Designing a nanobody against a putative quinol monooxygenase

Our target is a putative quinol monooxygenase from Flavobacteriaceae, possibly one domain of the full protein: MKVYISAIITSKPEFQDEVREALMDLVKATQQEEACILYDLHQDIDDGNRFLFYEIWEDQEGLDKHNQMPHIKTFQAFSQGKLQVPVMVYKAMKI

Our starting nanobody, numbered sequentially rather than by an antibody scheme, is: DVQLVESGGGLVQAGGSLRLSCAASGFTLSDTLMYWGRQAPGKGREWVSGIFPSGNRTAYASSVKGRFTISRDNAKNTLYLQMNNLKPEDTALYYCVKQDRNTDEDSGKKGIYEYWGQGTQVTVSS

Computed backbone of the complex, before any changes:
Amino acid sequence: MKVYISAIITSKPEFQDEVREALMDLVKATQQEEACILYDLHQDIDDGNRFLFYEIWEDQEGLDKHNQMPHIKTFQAFSQGKLQVPVMVYKAMKI
Amino acid sequence: DVQLVESGGGLVQAGGSLRLSCAASGFTLSDTLMYWGRQAPGKGREWVSGIFPSGNRTAYASSVKGRFTISRDNAKNTLYLQMNNLKPEDTALYYCVKQDRNTDEDSGKKGIYEYWGQGTQVTVSS
């Protein structure tokens, strides 16, 4: 069963550029994962600190494997102290 | 052929320092995410530190942050881990890891494959 994810990363203003670059690297690595169907990153036009992911995964096992990948761990550690709020993740169904 | 050869491990007293090296061949180090992992006796593998392909963006596990520094020398195609203020709990086999794309042309299947070095032992005595 496909898994649909929307996620919001909100950087602190002083770290916006660093976070954007790290997220772009994360996209490149994640798109190589076998279970990754879609991994799109957008920056909010009205608030440049806000980054929006839309993701589609082959199944829950693939998403679970993704969350344990080194590129995810590297981003999580890199982002400490650089986000306004914790990453918000929404698992959804298509309607 | 992708090869990763770790070196620089050894026996060191608590509070001491070691610099690990990972000599890479068969690929361009700066085009891929690299990380150091470690495995203490009787424990699972632990991610220690990573470096993104672009820029100088590095990250550390909370247990080593402020004591360890990951870096790379692209001209020598070598990854480094500078370990300072070593503690007995840092005792482990340390290895560098390269991620690679695993594409099967016949099926069009994609995936990630990891190349691991043989590891270099770090032993910290109290």

Every structure and binding effect here, however plausible, is computed rather than measured.

We begin with F52S, in the binder's CDR2, where the phenylalanine lies against the target's D25, T74 and F75. This design ranks lower than the start, and no reliable pose emerges. Serine is small and polar, so it probably leaves bare a surface that the ring covers.

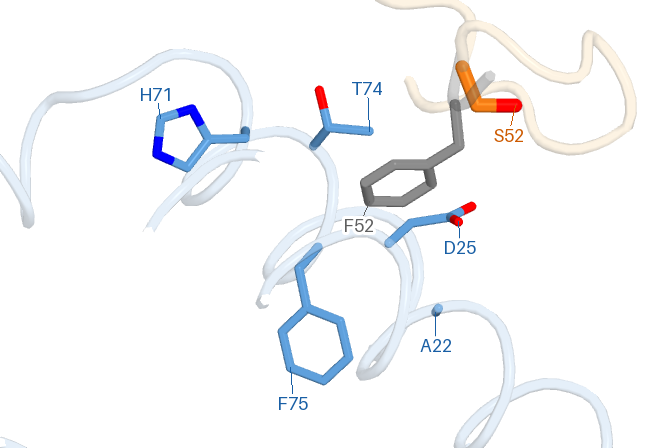
F52S near the target's D25, T74 and F75, with the old side chain in gray, the new one in orange and target residues in blue. In every panel, a dashed line is a polar contact in that particular model; the text follows the consensus of the predictions, so the two can differ.

Next we pair L33I with A59M. L33, in CDR1, touches the target's H71, and A59, in CDR2, sits against its helical residues T74, A77 and F78. The pair underperforms in silico, with no dependable placement on the target. Methionine may be too long for alanine's space, or isoleucine's branching may fit poorly; we cannot separate the two.

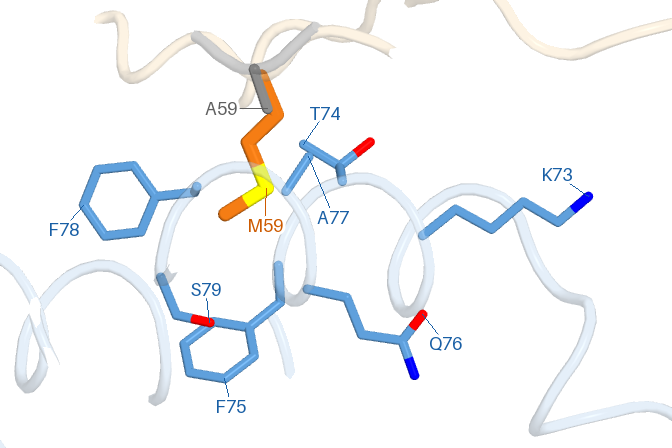
A59M, overlaid on the earlier design's pose, near the target's T74, A77 and F78.

Now take S54Y with Q99R. S54, in CDR2, hydrogen-bonds to the target's D25, and Q99, in CDR3, to its H71. The prediction is weaker binding, and the pose is uncertain. Both substitutions put a bigger side chain at a polar contact, and either could be responsible. The starting design remains the running best.

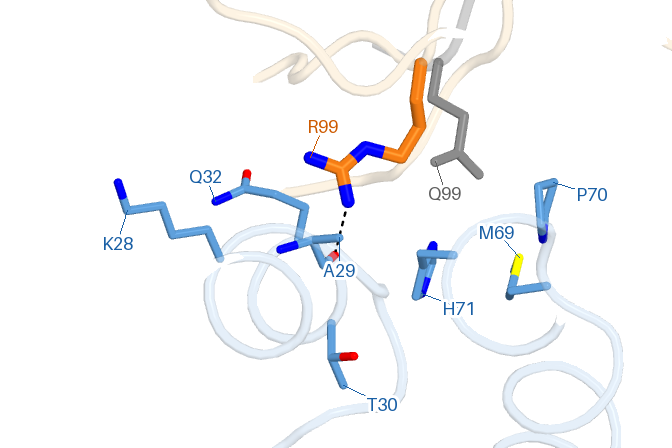
Q99R beside the target's A29, P70 and H71.

In CDR2, R57S replaces an arginine that forms a salt bridge with the target's D25 and lies across E21, A22 and F78. This design ranks higher and becomes the running best. The serine keeps only the F78 contact, but the binder's S54 gains a backbone hydrogen bond to D25, and its L33 reaches the target's T74. Removing a long side chain may let the neighbors settle closer, which seems to be worth more than the salt bridge.

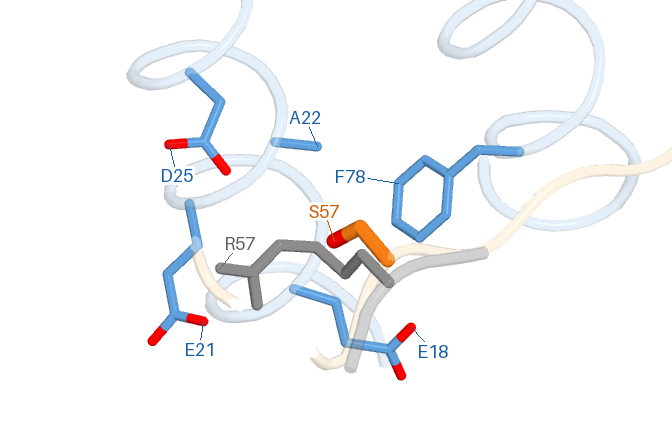
R57S with the target's E21, A22, D25 and F78.

With S57 in place, we turn to K110W in CDR3. The lysine hydrogen-bonds to the backbone of the target's Q31 and C36 and rests against the loop residues E33 and E34. The design is predicted to bind more weakly, and it has no convincing pose. A slender, positive side chain suits backbone oxygens and acidic neighbors, and a rigid tryptophan probably cannot stand in for it.

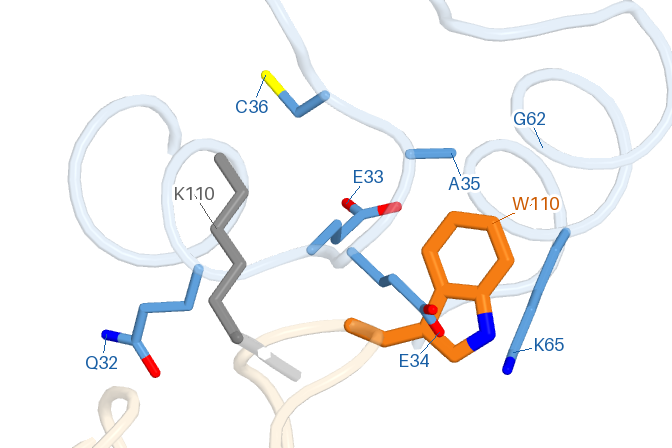
K110W, overlaid on the earlier design's pose, near the target's E33, E34 and C36.

Staying in CDR3, we combine R101L and E114D. R101 touches the target's Q32 and makes a backbone hydrogen bond with it, while E114 only grazes P70. Together they outperform the running best in silico, so we keep both. L101 nestles against the target's A29 and Q32, the binder's K110 also picks up Q32, and D114 remains marginal. Leucine's nonpolar fit on the helix is an appealing explanation, but neither substitution is tested alone.

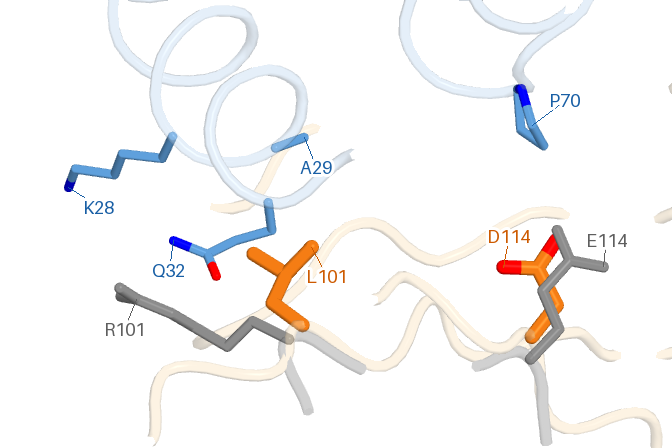
R101L and E114D with the target's K28, A29, Q32 and P70.

What about K110Y? The lysine it replaces now touches the target's Q32, E33 and E34, along with its bonds to the Q31 and C36 backbone. This design ranks far lower. The tyrosine lies against the target's E34, A35, D59, E61 and G62, with hydrogen bonds to D59 and K65, and the binder's K109 forms a salt bridge with that same D59. Meanwhile, the binder's G111 loses its backbone bond to the target's Q32, and I112 leaves Q32 and E33. As with tryptophan, a ring seems unable to do lysine's job, and here the loop gives up its original hold.

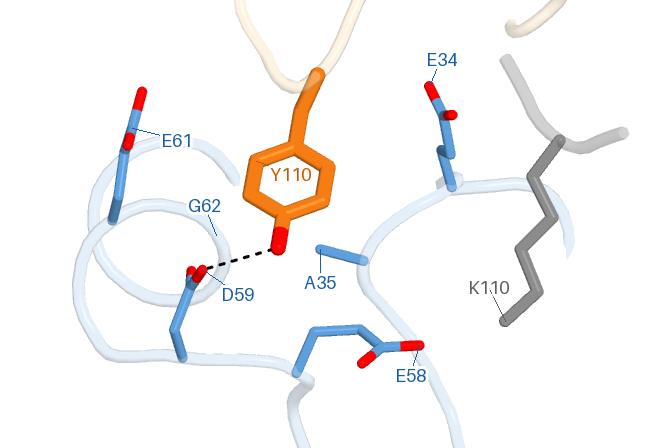
K110Y, with the old binder overlaid on the new pose, near the target's E34, A35, D59 and E61.

Q99M takes away the glutamine that hydrogen-bonds to the target's H71. Predicted binding is much weaker. Methionine still touches H71 but makes no hydrogen bond. The binder's L33 also loses the target's P70 and T74, and G111 loses its backbone bond to Q32. A similar length without the polar tip is apparently insufficient.

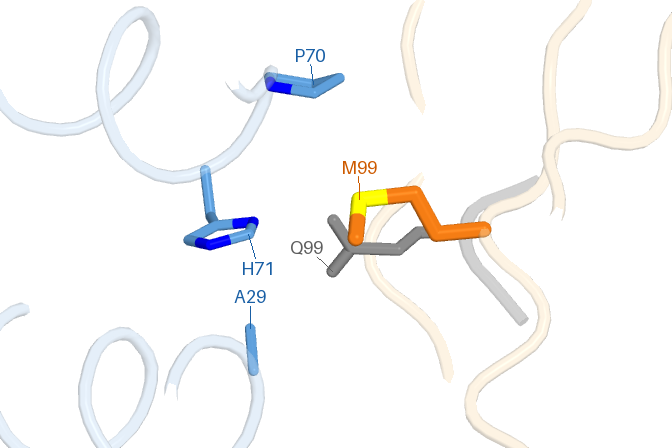
Q99M beside the target's A29, P70 and H71.

Back in CDR2, P53D changes a proline that rests on the target's D25. It underperforms by a wide margin in silico. The aspartate forms a salt bridge with the target's K28, and the binder's N56 gains a hydrogen bond to E21. But the new negative charge sits close to D25, and S54 loses its backbone bond there. Repulsion, the loss of proline's rigidity, or both may outweigh the gains.

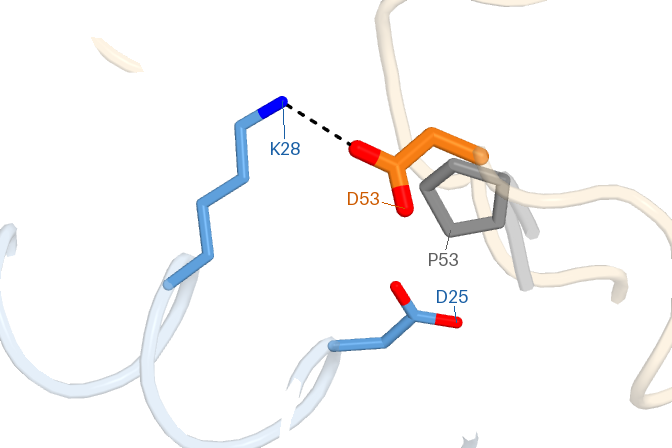
P53D with the target's D25 and K28.

With Q99Y, we put an aromatic side chain in place of the glutamine bonded to the target's H71. The design falls far lower in the ranking. Tyrosine does hydrogen-bond to H71, and it leans on P70 and H71 too. Yet the binder's L33 again loses P70 and T74, and K110 loses the target's E33. So a hydrogen bond alone is not enough; the side chain probably must also leave room for its neighbors.

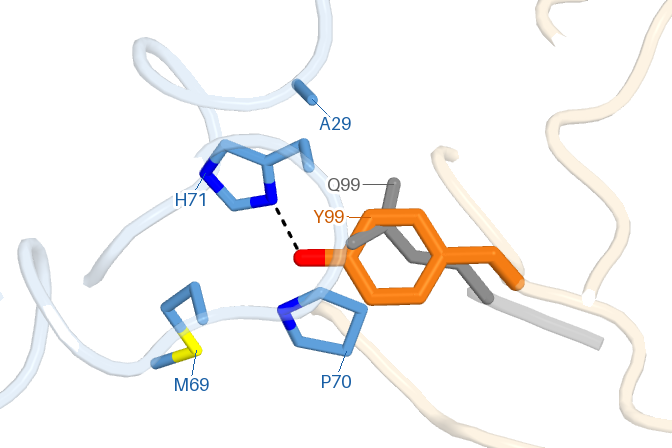
Q99Y among the target's M69, P70 and H71.

Now consider P53R with S54W. Both old residues meet the target's D25, the proline by packing and the serine by hydrogen bonds. This pair is predicted to bind much more weakly. R53 makes a salt bridge with D25 but comes near the target's positive K28. W54 covers E21 and D25 and hydrogen-bonds to D25, though the backbone bond is gone. Elsewhere, the binder's K65 bonds to the target's Q80, L101 reaches K28, and K110 loses E33. We cannot apportion the loss, but with D25 and K28 so close, either charge at position 53 appears to meet a like charge.

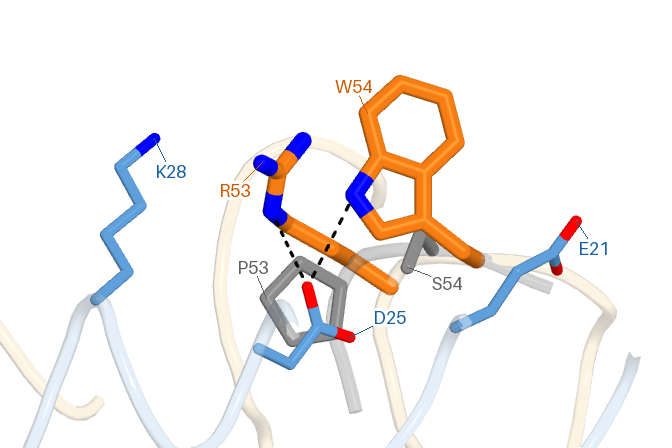
P53R and S54W with the target's E21, D25 and K28.

T32P alters a CDR1 threonine that has no consistent contact with the target. The design ranks higher, and we carry it forward as the running best. The proline makes no lasting contact either, and the binder's K110 loses the target's E33, so the contacts do not explain the gain. Proline may help hold CDR1 in a useful shape.

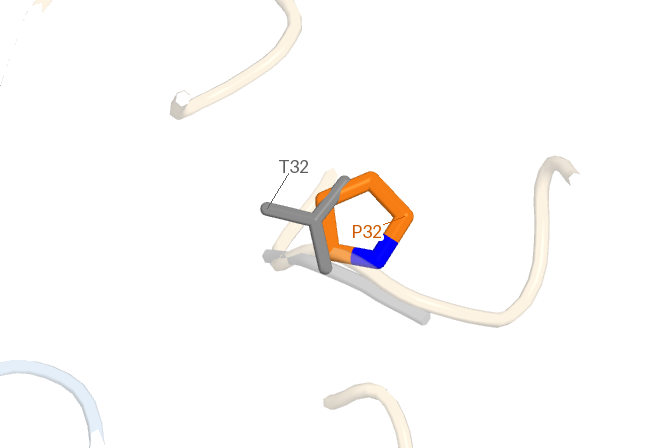
T32P, with no target residue close enough to be drawn.

We return to CDR2 with F52L, where the phenylalanine now touches the target's A22, D25, T74 and F75. The ranking is essentially unchanged, and we stay with the running best. Leucine keeps A22 and T74 and exchanges D25 and F75 for F78, while the binder's K110 loses its bond to the Q31 backbone. Set beside the serine result, this suggests that position 52 needs nonpolar bulk, though not necessarily a ring.

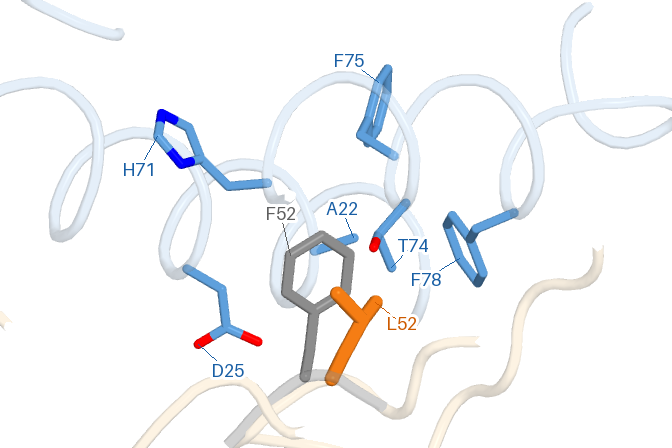
F52L among the target's A22, D25, T74, F75 and F78.

Q99M comes up again, now with P32 present, replacing the same glutamine bonded to the target's H71. Once more it underperforms heavily in silico. Methionine merely lies against H71, and the binder's L33 loses P70. The repeat supports the idea that both the polar contact and the local fit matter.

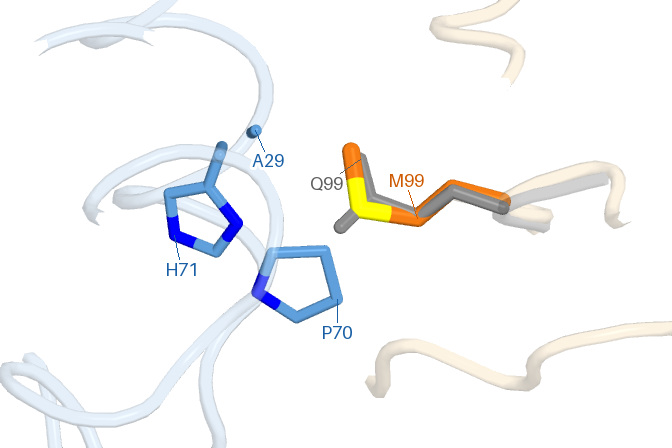
Q99M in the design carrying P32, near the target's A29, P70 and H71.

Next, F52L appears together with N56G, also in CDR2. F52 touches the target's A22, D25, T74 and F75, while N56 has no persistent partner. This design is predicted to bind more tightly and takes over as the running best. L52 contacts A22, T74 and F78 as before, G56 stays clear of the target, and the binder's S57 gains a hydrogen bond to E18. Since F52L alone makes little difference, the gain points to N56G, at least alongside leucine. Glycine may allow a turn that brings S57 into position.

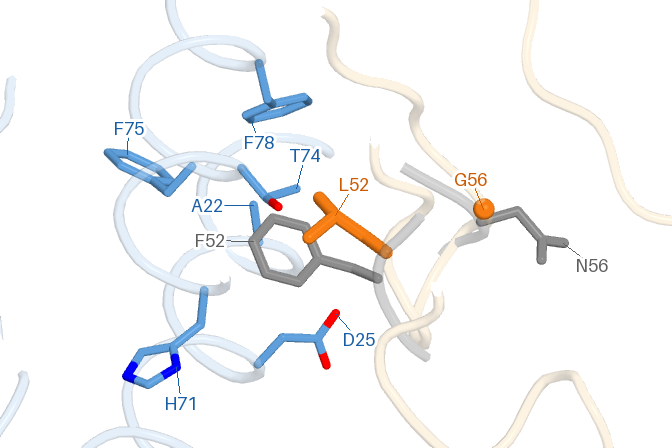
F52L and N56G, with the target's A22, T74 and F78 among the residues drawn.

Q99N keeps the amide of the glutamine that bonds to the target's H71, on a side chain one carbon shorter. It ranks far lower, and no trustworthy pose is found. We have no contacts to inspect, but the shorter amide may simply fail to reach.

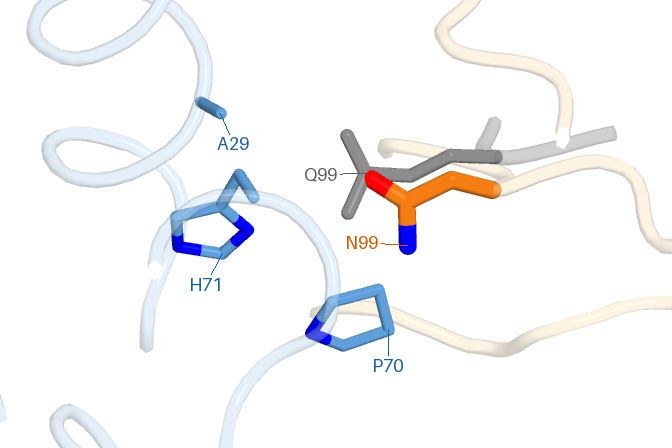
Q99N near the target's A29, P70 and H71.

The overall best design therefore carries T32P, F52L, N56G, R57S, R101L and E114D. It ranks far higher than the start, and its interface is predicted with confidence.

Its sequence is: DVQLVESGGGLVQAGGSLRLSCAASGFTLSDPLMYWGRQAPGKGREWVSGILPSGGSTAYASSVKGRFTISRDNAKNTLYLQMNNLKPEDTALYYCVKQDLNTDEDSGKKGIYDYWGQGTQVTVSS

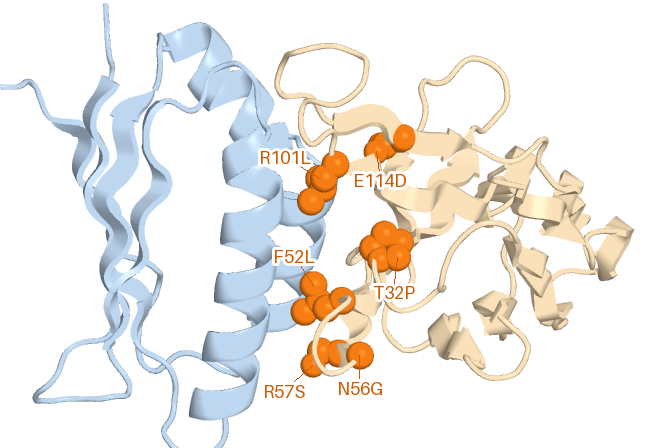
The whole final complex, with the target in pale blue, the binder in pale orange and the side chains that differ from the start as orange spheres.

So what does this target want? The predictions favor nonpolar cover over its helices. The binder's L33 and Y35 lie at the target's P70, with L33 also reaching H71 and T74. Framework W47 and the small A59 meet T74 and A77, and leucine or phenylalanine at 52 fills the space by A22 and T74. L101, which arrives together with D114, rests on the target's K28, A29 and Q32.

They also favor polar contacts with the right reach: the binder's Q99 to the target's H71, S54 to D25, a small S57 to E18, and K110 to the C36 backbone. Beside that lysine, G111 and I112 hold the target's Q32. Proline at 32 and glycine at 56 appear to help without touching the target, perhaps by shaping the loops.

What the predictions discourage is replacing Q99, putting an aromatic ring at 110, shrinking 52 to serine, or placing a charge at 53, where uncharged proline suits the neighborhood of the target's D25 and K28. Larger residues at 54 and 59 are suspect too, though they are seen only in pairs. In these models, a new salt bridge or hydrogen bond is a poor trade when it disturbs the fit around it.